Client: The target is ketosteroid isomerase from Pseudomonadota: MLSRKYVHSQNKEGWLGLFAENGIIEDPIGKSPLDPAGNGHRTPAEREAFWDNNIAKSATVINIHQSYAAGSECANHVTLTIEMDLDGKRFKQEVNGIFTYHVDDAGKLLSLRGYWELEAAAKTLQSCE

The starting nanobody, numbered sequentially along its chain, is: QVQLVESGGGSVQPGESLRLSCQASGRLSSFNSMAWYRQAPGKQRELVARITRGGSTDYGDSAWGRFTISRDNTRNTVYLQMTSLNVEDTAVYYCNGFKRLSPDGPLFPLYWGRGTQVTVSS

Consultant: All structures and binding changes here are computed predictions, not laboratory measurements.

Client: What does F98L do in the binder's CDR3?

Consultant: It is predicted to impair binding, so the starting design remains our template, the best so far. F98 rests against the target's P33 and L34. Leucine is also hydrophobic but may cover that loop less well than a broad ring. The variant has no reliable pose to confirm this.

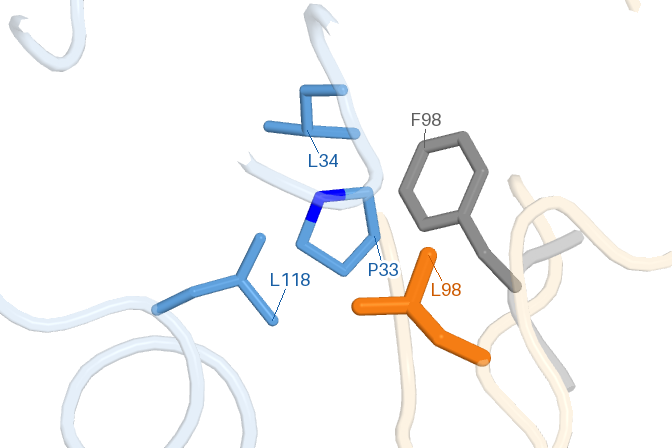
F98L near target P33, L34 and L118, with the old side chain gray, the new one orange and target residues blue. Only one of the repeated predictions is pictured each time, with dashes for its possible hydrogen bonds; the text follows the consensus of the predictions, so the two can differ.

Client: And R100G, two positions along?

Consultant: It is expected to reduce affinity sharply. R100 hydrogen-bonds to the target's N54 and the backbone of N53. Glycine has no side chain to reach them and may also loosen CDR3, though the variant cannot be placed with confidence.

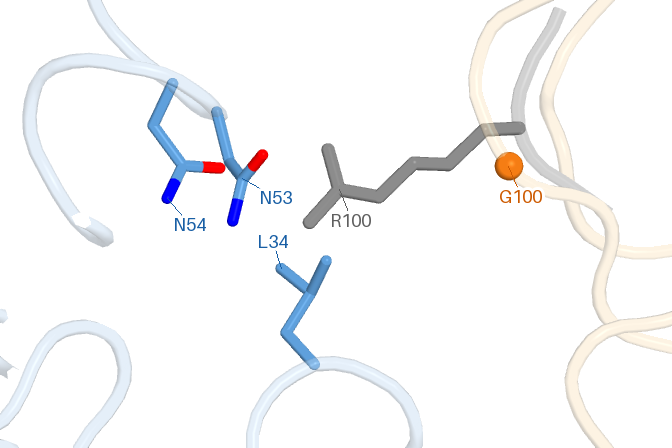
R100G, laid onto the earlier design's pose, near target L34, N53 and N54.

Client: How does F108L fare, also in CDR3?

Consultant: It ranks far lower. F108 nestles among the target's L34, Q93, W116, L118, A121 and A122, and its backbone hydrogen-bonds to Q93. No dependable pose emerges, but leucine probably fills this largely hydrophobic pocket less completely.

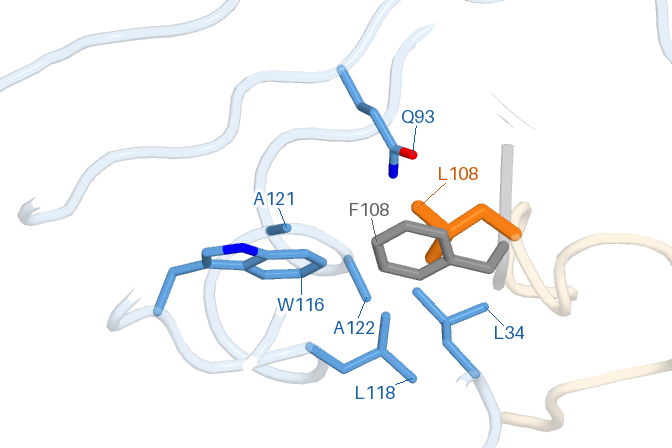
F108L among target L34, Q93, W116, L118, A121 and A122.

Client: What about F108S?

Consultant: That is predicted to bind much more weakly, again with an uncertain pose. Small, polar serine would presumably leave the ring's space beside target W116 and L118 mostly empty.

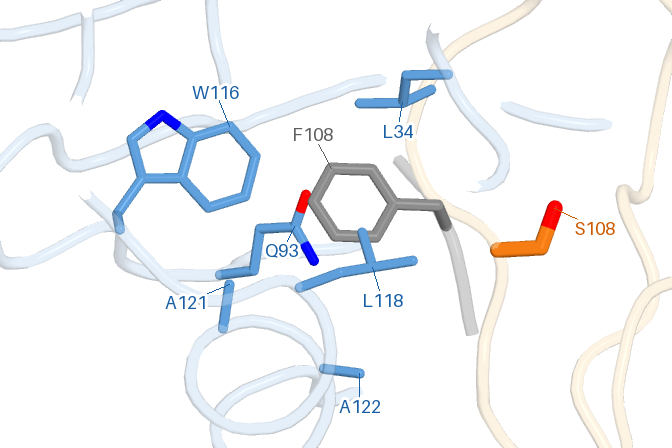
F108S among target L34, Q93, W116, L118, A121 and A122.

Client: What happens with L101E in the same loop?

Consultant: The change is predicted to diminish binding greatly. L101 lies against the target's L86 and F91, which offer nothing to offset a glutamate's charge. That mismatch is an inference, since the variant's placement is unreliable.

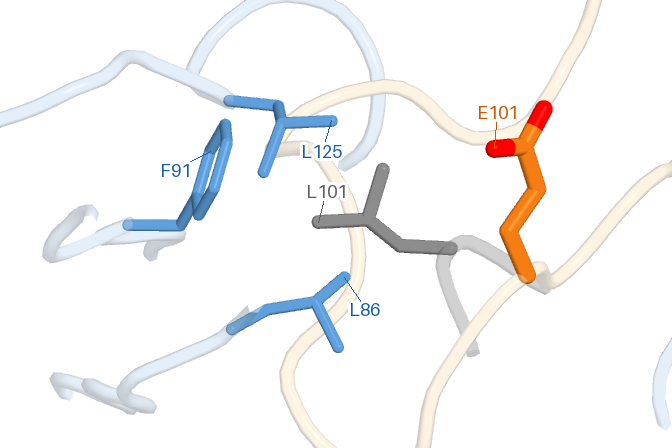
L101E, laid onto the earlier design's pose, near target L86, F91 and L125.

Client: And L110M, toward the end of CDR3?

Consultant: It ranks about level, and the template keeps leucine. Both side chains touch L118, E119 and A122 on a target helix, which suggests that either flexible hydrophobic residue suits this surface.

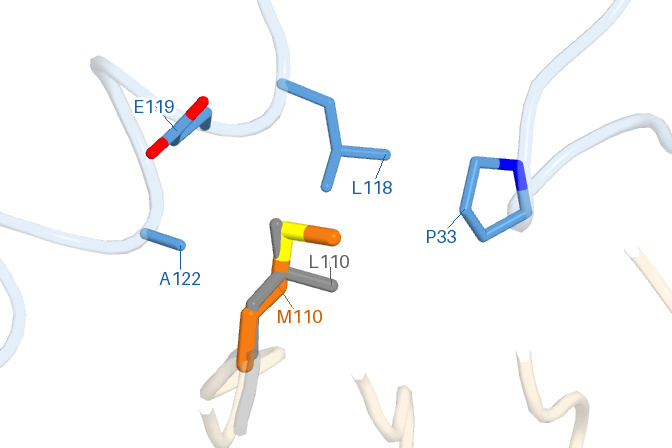
L110M near target P33, L118, E119 and A122.

Client: What does D104G do in the middle of CDR3?

Consultant: It is expected to enhance affinity, and it enters the template. D104 forms a salt bridge with the target's K57, whereas glycine only grazes target D52 and N53. Binder R50 also loses touch with target S32, and binder L107 with target M84. These losses don't explain the gain, though glycine may let the loop turn more comfortably.

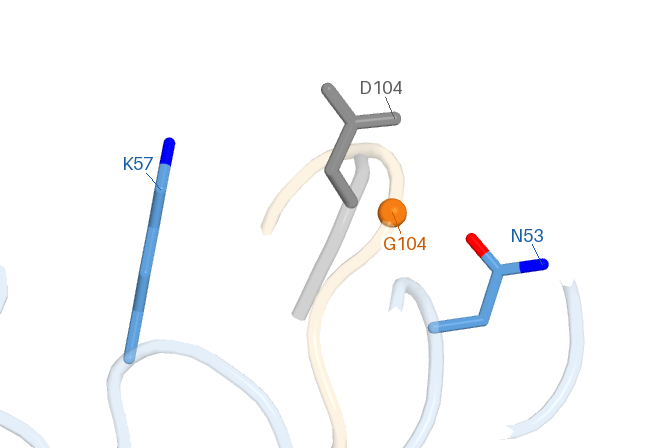
D104G near target N53 and K57.

Client: With G104 in place, how does P106R do nearby?

Consultant: It ranks lower, so proline stays. P106 sits against the target's N54, I82 and M84. Arginine keeps N54 and I82 and adds a salt bridge to target D27, while binder S102 and L107 pick up M84. The cost of burying a charge or losing proline's rigidity may cancel the benefit of that bridge.

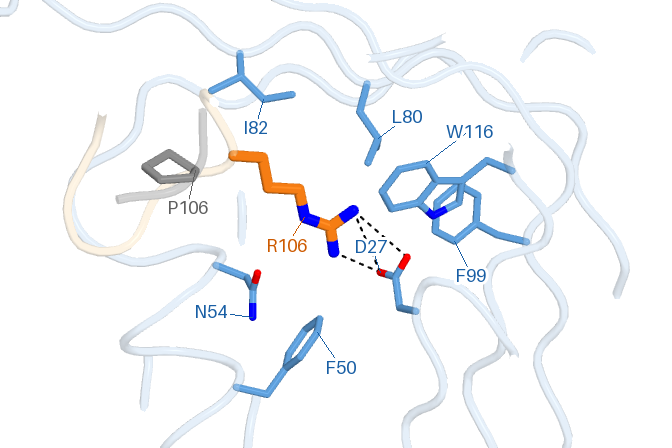
P106R near target D27, F50, N54, I82 and W116.

Client: And P106Y?

Consultant: Predicted binding is essentially unchanged, and the template stands. Tyrosine trades the target's I82 and M84 for D27, F50 and W116, keeps N54, and hydrogen-bonds to the D27 backbone. Binder L107 gains target M84 and Q93. However, binder D58 and L101 no longer nestle against target K31 and L86, respectively, and binder R100 loses its bond to N54. Gains and losses seem to balance.

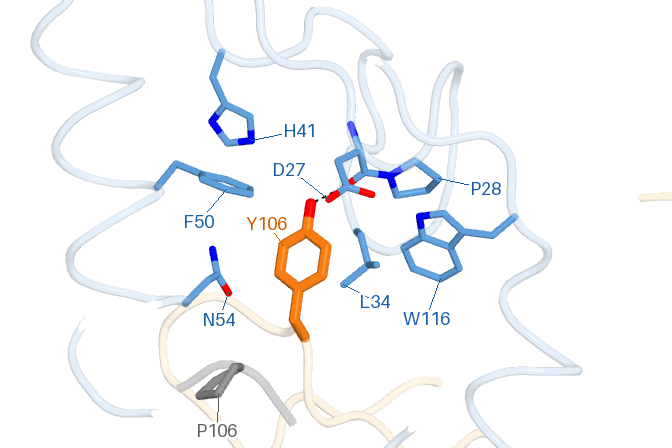
P106Y near target D27, F50, N54 and W116.

Client: What about F108I on this template?

Consultant: It is predicted to impair binding severely, leaving no trustworthy pose. With leucine and serine also ranking far lower, the pocket by target W116 and L118 appears to need the size and flat shape of phenylalanine, beyond simple hydrophobicity.

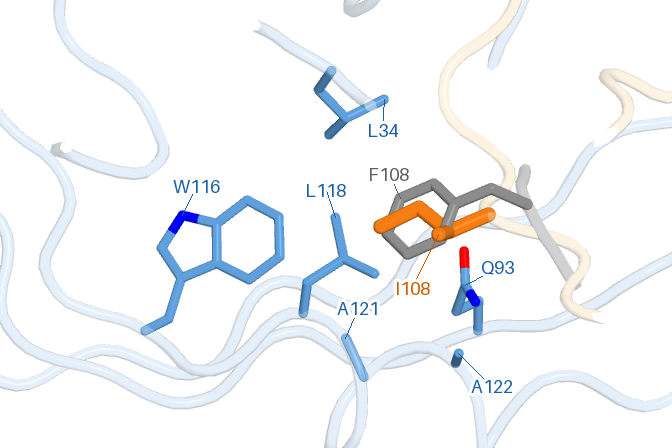
F108I among target L34, Q93, W116, L118, A121 and A122.

Client: How does P109A turn out, next door?

Consultant: It is predicted to boost binding and joins G104 in the template. P109 leans on the target's L125, which alanine scarcely reaches. Binder L101 now meets L125, and binder L107 regains target M84, although binder S102 and F108 lose target L86 and L34, respectively. Removing the proline ring may let the neighboring leucines settle better.

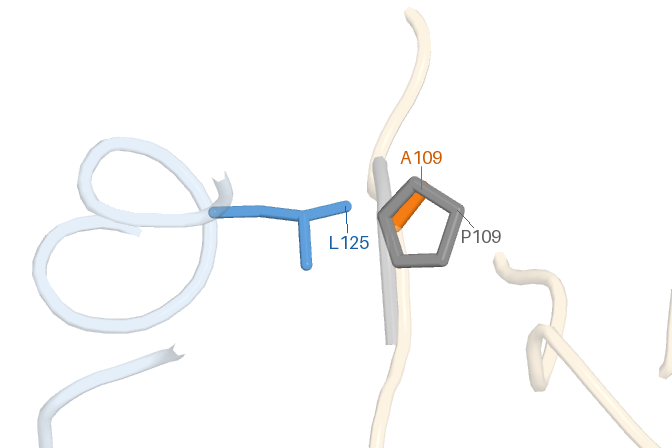
P109A beside target L125.

Client: And L107Y, also in CDR3?

Consultant: Affinity is expected to drop steeply, so leucine stays. L107 contacts the target's I82, M84 and F91. Tyrosine keeps I82 and M84, reaches Q93 and hydrogen-bonds to the E83 backbone, but leaves F91. Binder G105 gains a backbone bond to target N53, yet binder L101 also loses F91, and binder P106 loses M84. The bulkier ring seems to disrupt hydrophobic packing that the new hydrogen bonds cannot replace.

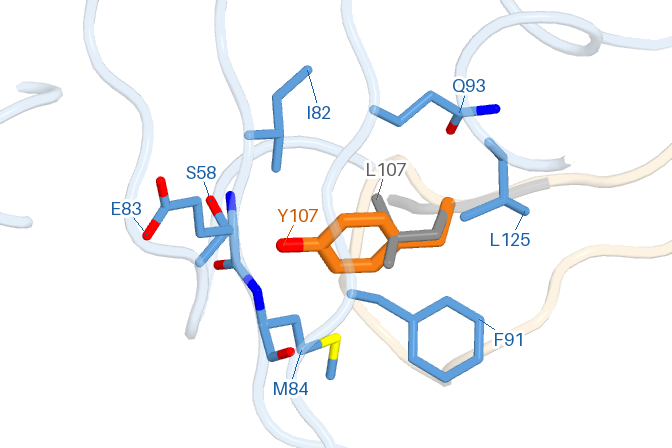
L107Y near target I82, E83, M84, F91 and Q93.

Client: What does D58Y do, over in CDR2?

Consultant: The variant is predicted to bind more tightly and becomes the template. D58 lies against the target's K31 and forms a salt bridge with it. Tyrosine instead rests on target P36 and A37. Binder R50 also reaches P36, and the backbone of binder Y59 hydrogen-bonds to K31. A ring covering this nonpolar stretch of loop may be worth more than the charge pair.

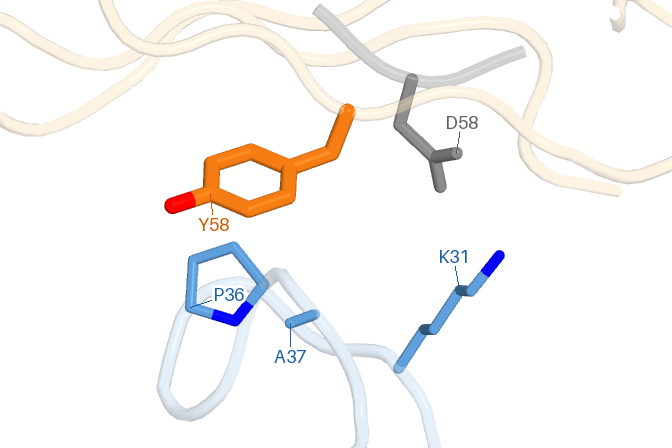
D58Y near target K31, P36 and A37.

Client: How does P106R fare now that A109 and Y58 are present?

Consultant: This time it ranks about the same, and proline is retained. Arginine again leaves the target's I82 and M84 patch, now entirely, and bridges to D27. It also touches target W116 and N54, sharing a backbone hydrogen bond with the latter. Binder R100 regains its bond to N54 and binder S102 meets target M84 and L86, but binder L107 loses target F91 and L125. The effect of this exchange apparently depends on the surrounding binder residues.

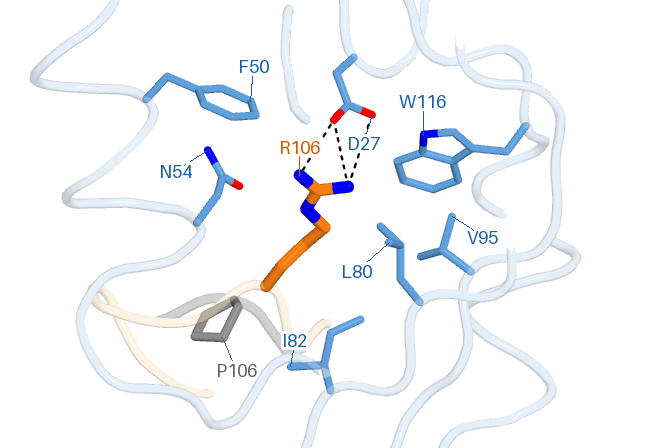
P106R near target D27, F50, N54, I82 and W116.

Client: And L107I?

Consultant: It leaves predicted affinity much as it is, so the template is unchanged. Isoleucine keeps the target's I82, M84 and F91, gives up L125, and adds E83, K92 and Q93. Target L86 passes from binder L101 to S102. Unlike tyrosine, an aliphatic side chain of leucine's size seems to preserve the hydrophobic cluster.

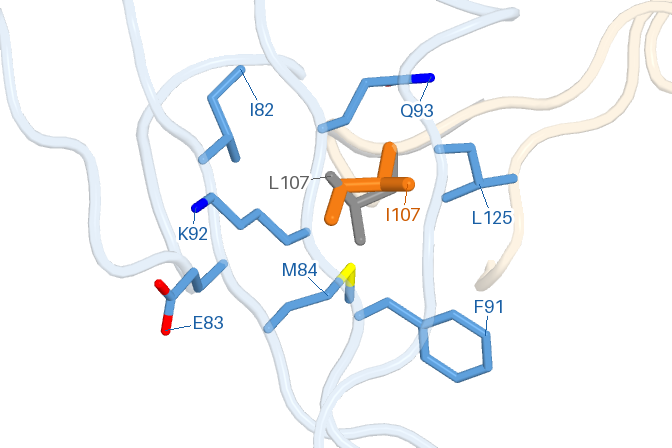
L107I near target I82, E83, M84, F91, K92, Q93 and L125.

Client: Which design is best overall?

Consultant: The one carrying D58Y, D104G and P109A ranks far higher than the start, although its predicted interface is only moderately confident: QVQLVESGGGSVQPGESLRLSCQASGRLSSFNSMAWYRQAPGKQRELVARITRGGSTYYGDSAWGRFTISRDNTRNTVYLQMTSLNVEDTAVYYCNGFKRLSPGGPLFALYWGRGTQVTVSS

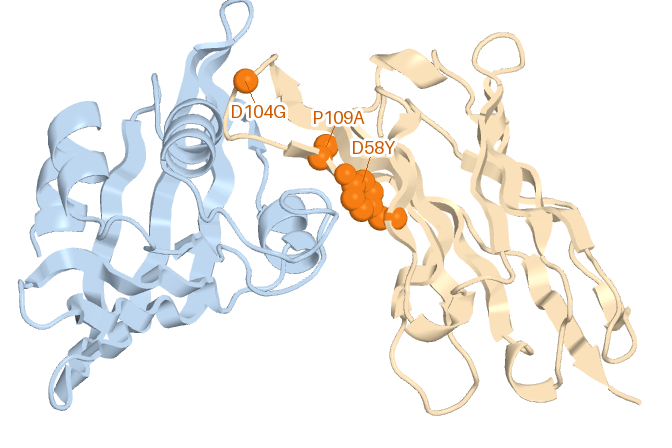
The final complex, with the target pale blue, the binder pale orange and side chains that differ from the start as orange spheres.

Client: So what does this target want from a binder?

Consultant: The predictions favor a largely hydrophobic CDR3. That means phenylalanine at 108 beside target W116 and L118, phenylalanine at 98 on target P33 and L34, and leucine at 101 with leucine or isoleucine at 107 around target F91. Position 110 accepts leucine or methionine, and 106 takes proline or tyrosine.

They also favor arginine at 100 bonding to target N53, small residues at 104 and 109, and tyrosine at 58 over target P36 and A37. Binder framework residues R45 and W112 contact target E119, but no trial tests them.

The predictions argue against shrinking 98, 100 or 108, placing an acid at 101, or putting tyrosine at 107. Salt bridges are a poor guide here: both changes that remove one rank higher, while adding one at 106 brings no predicted gain.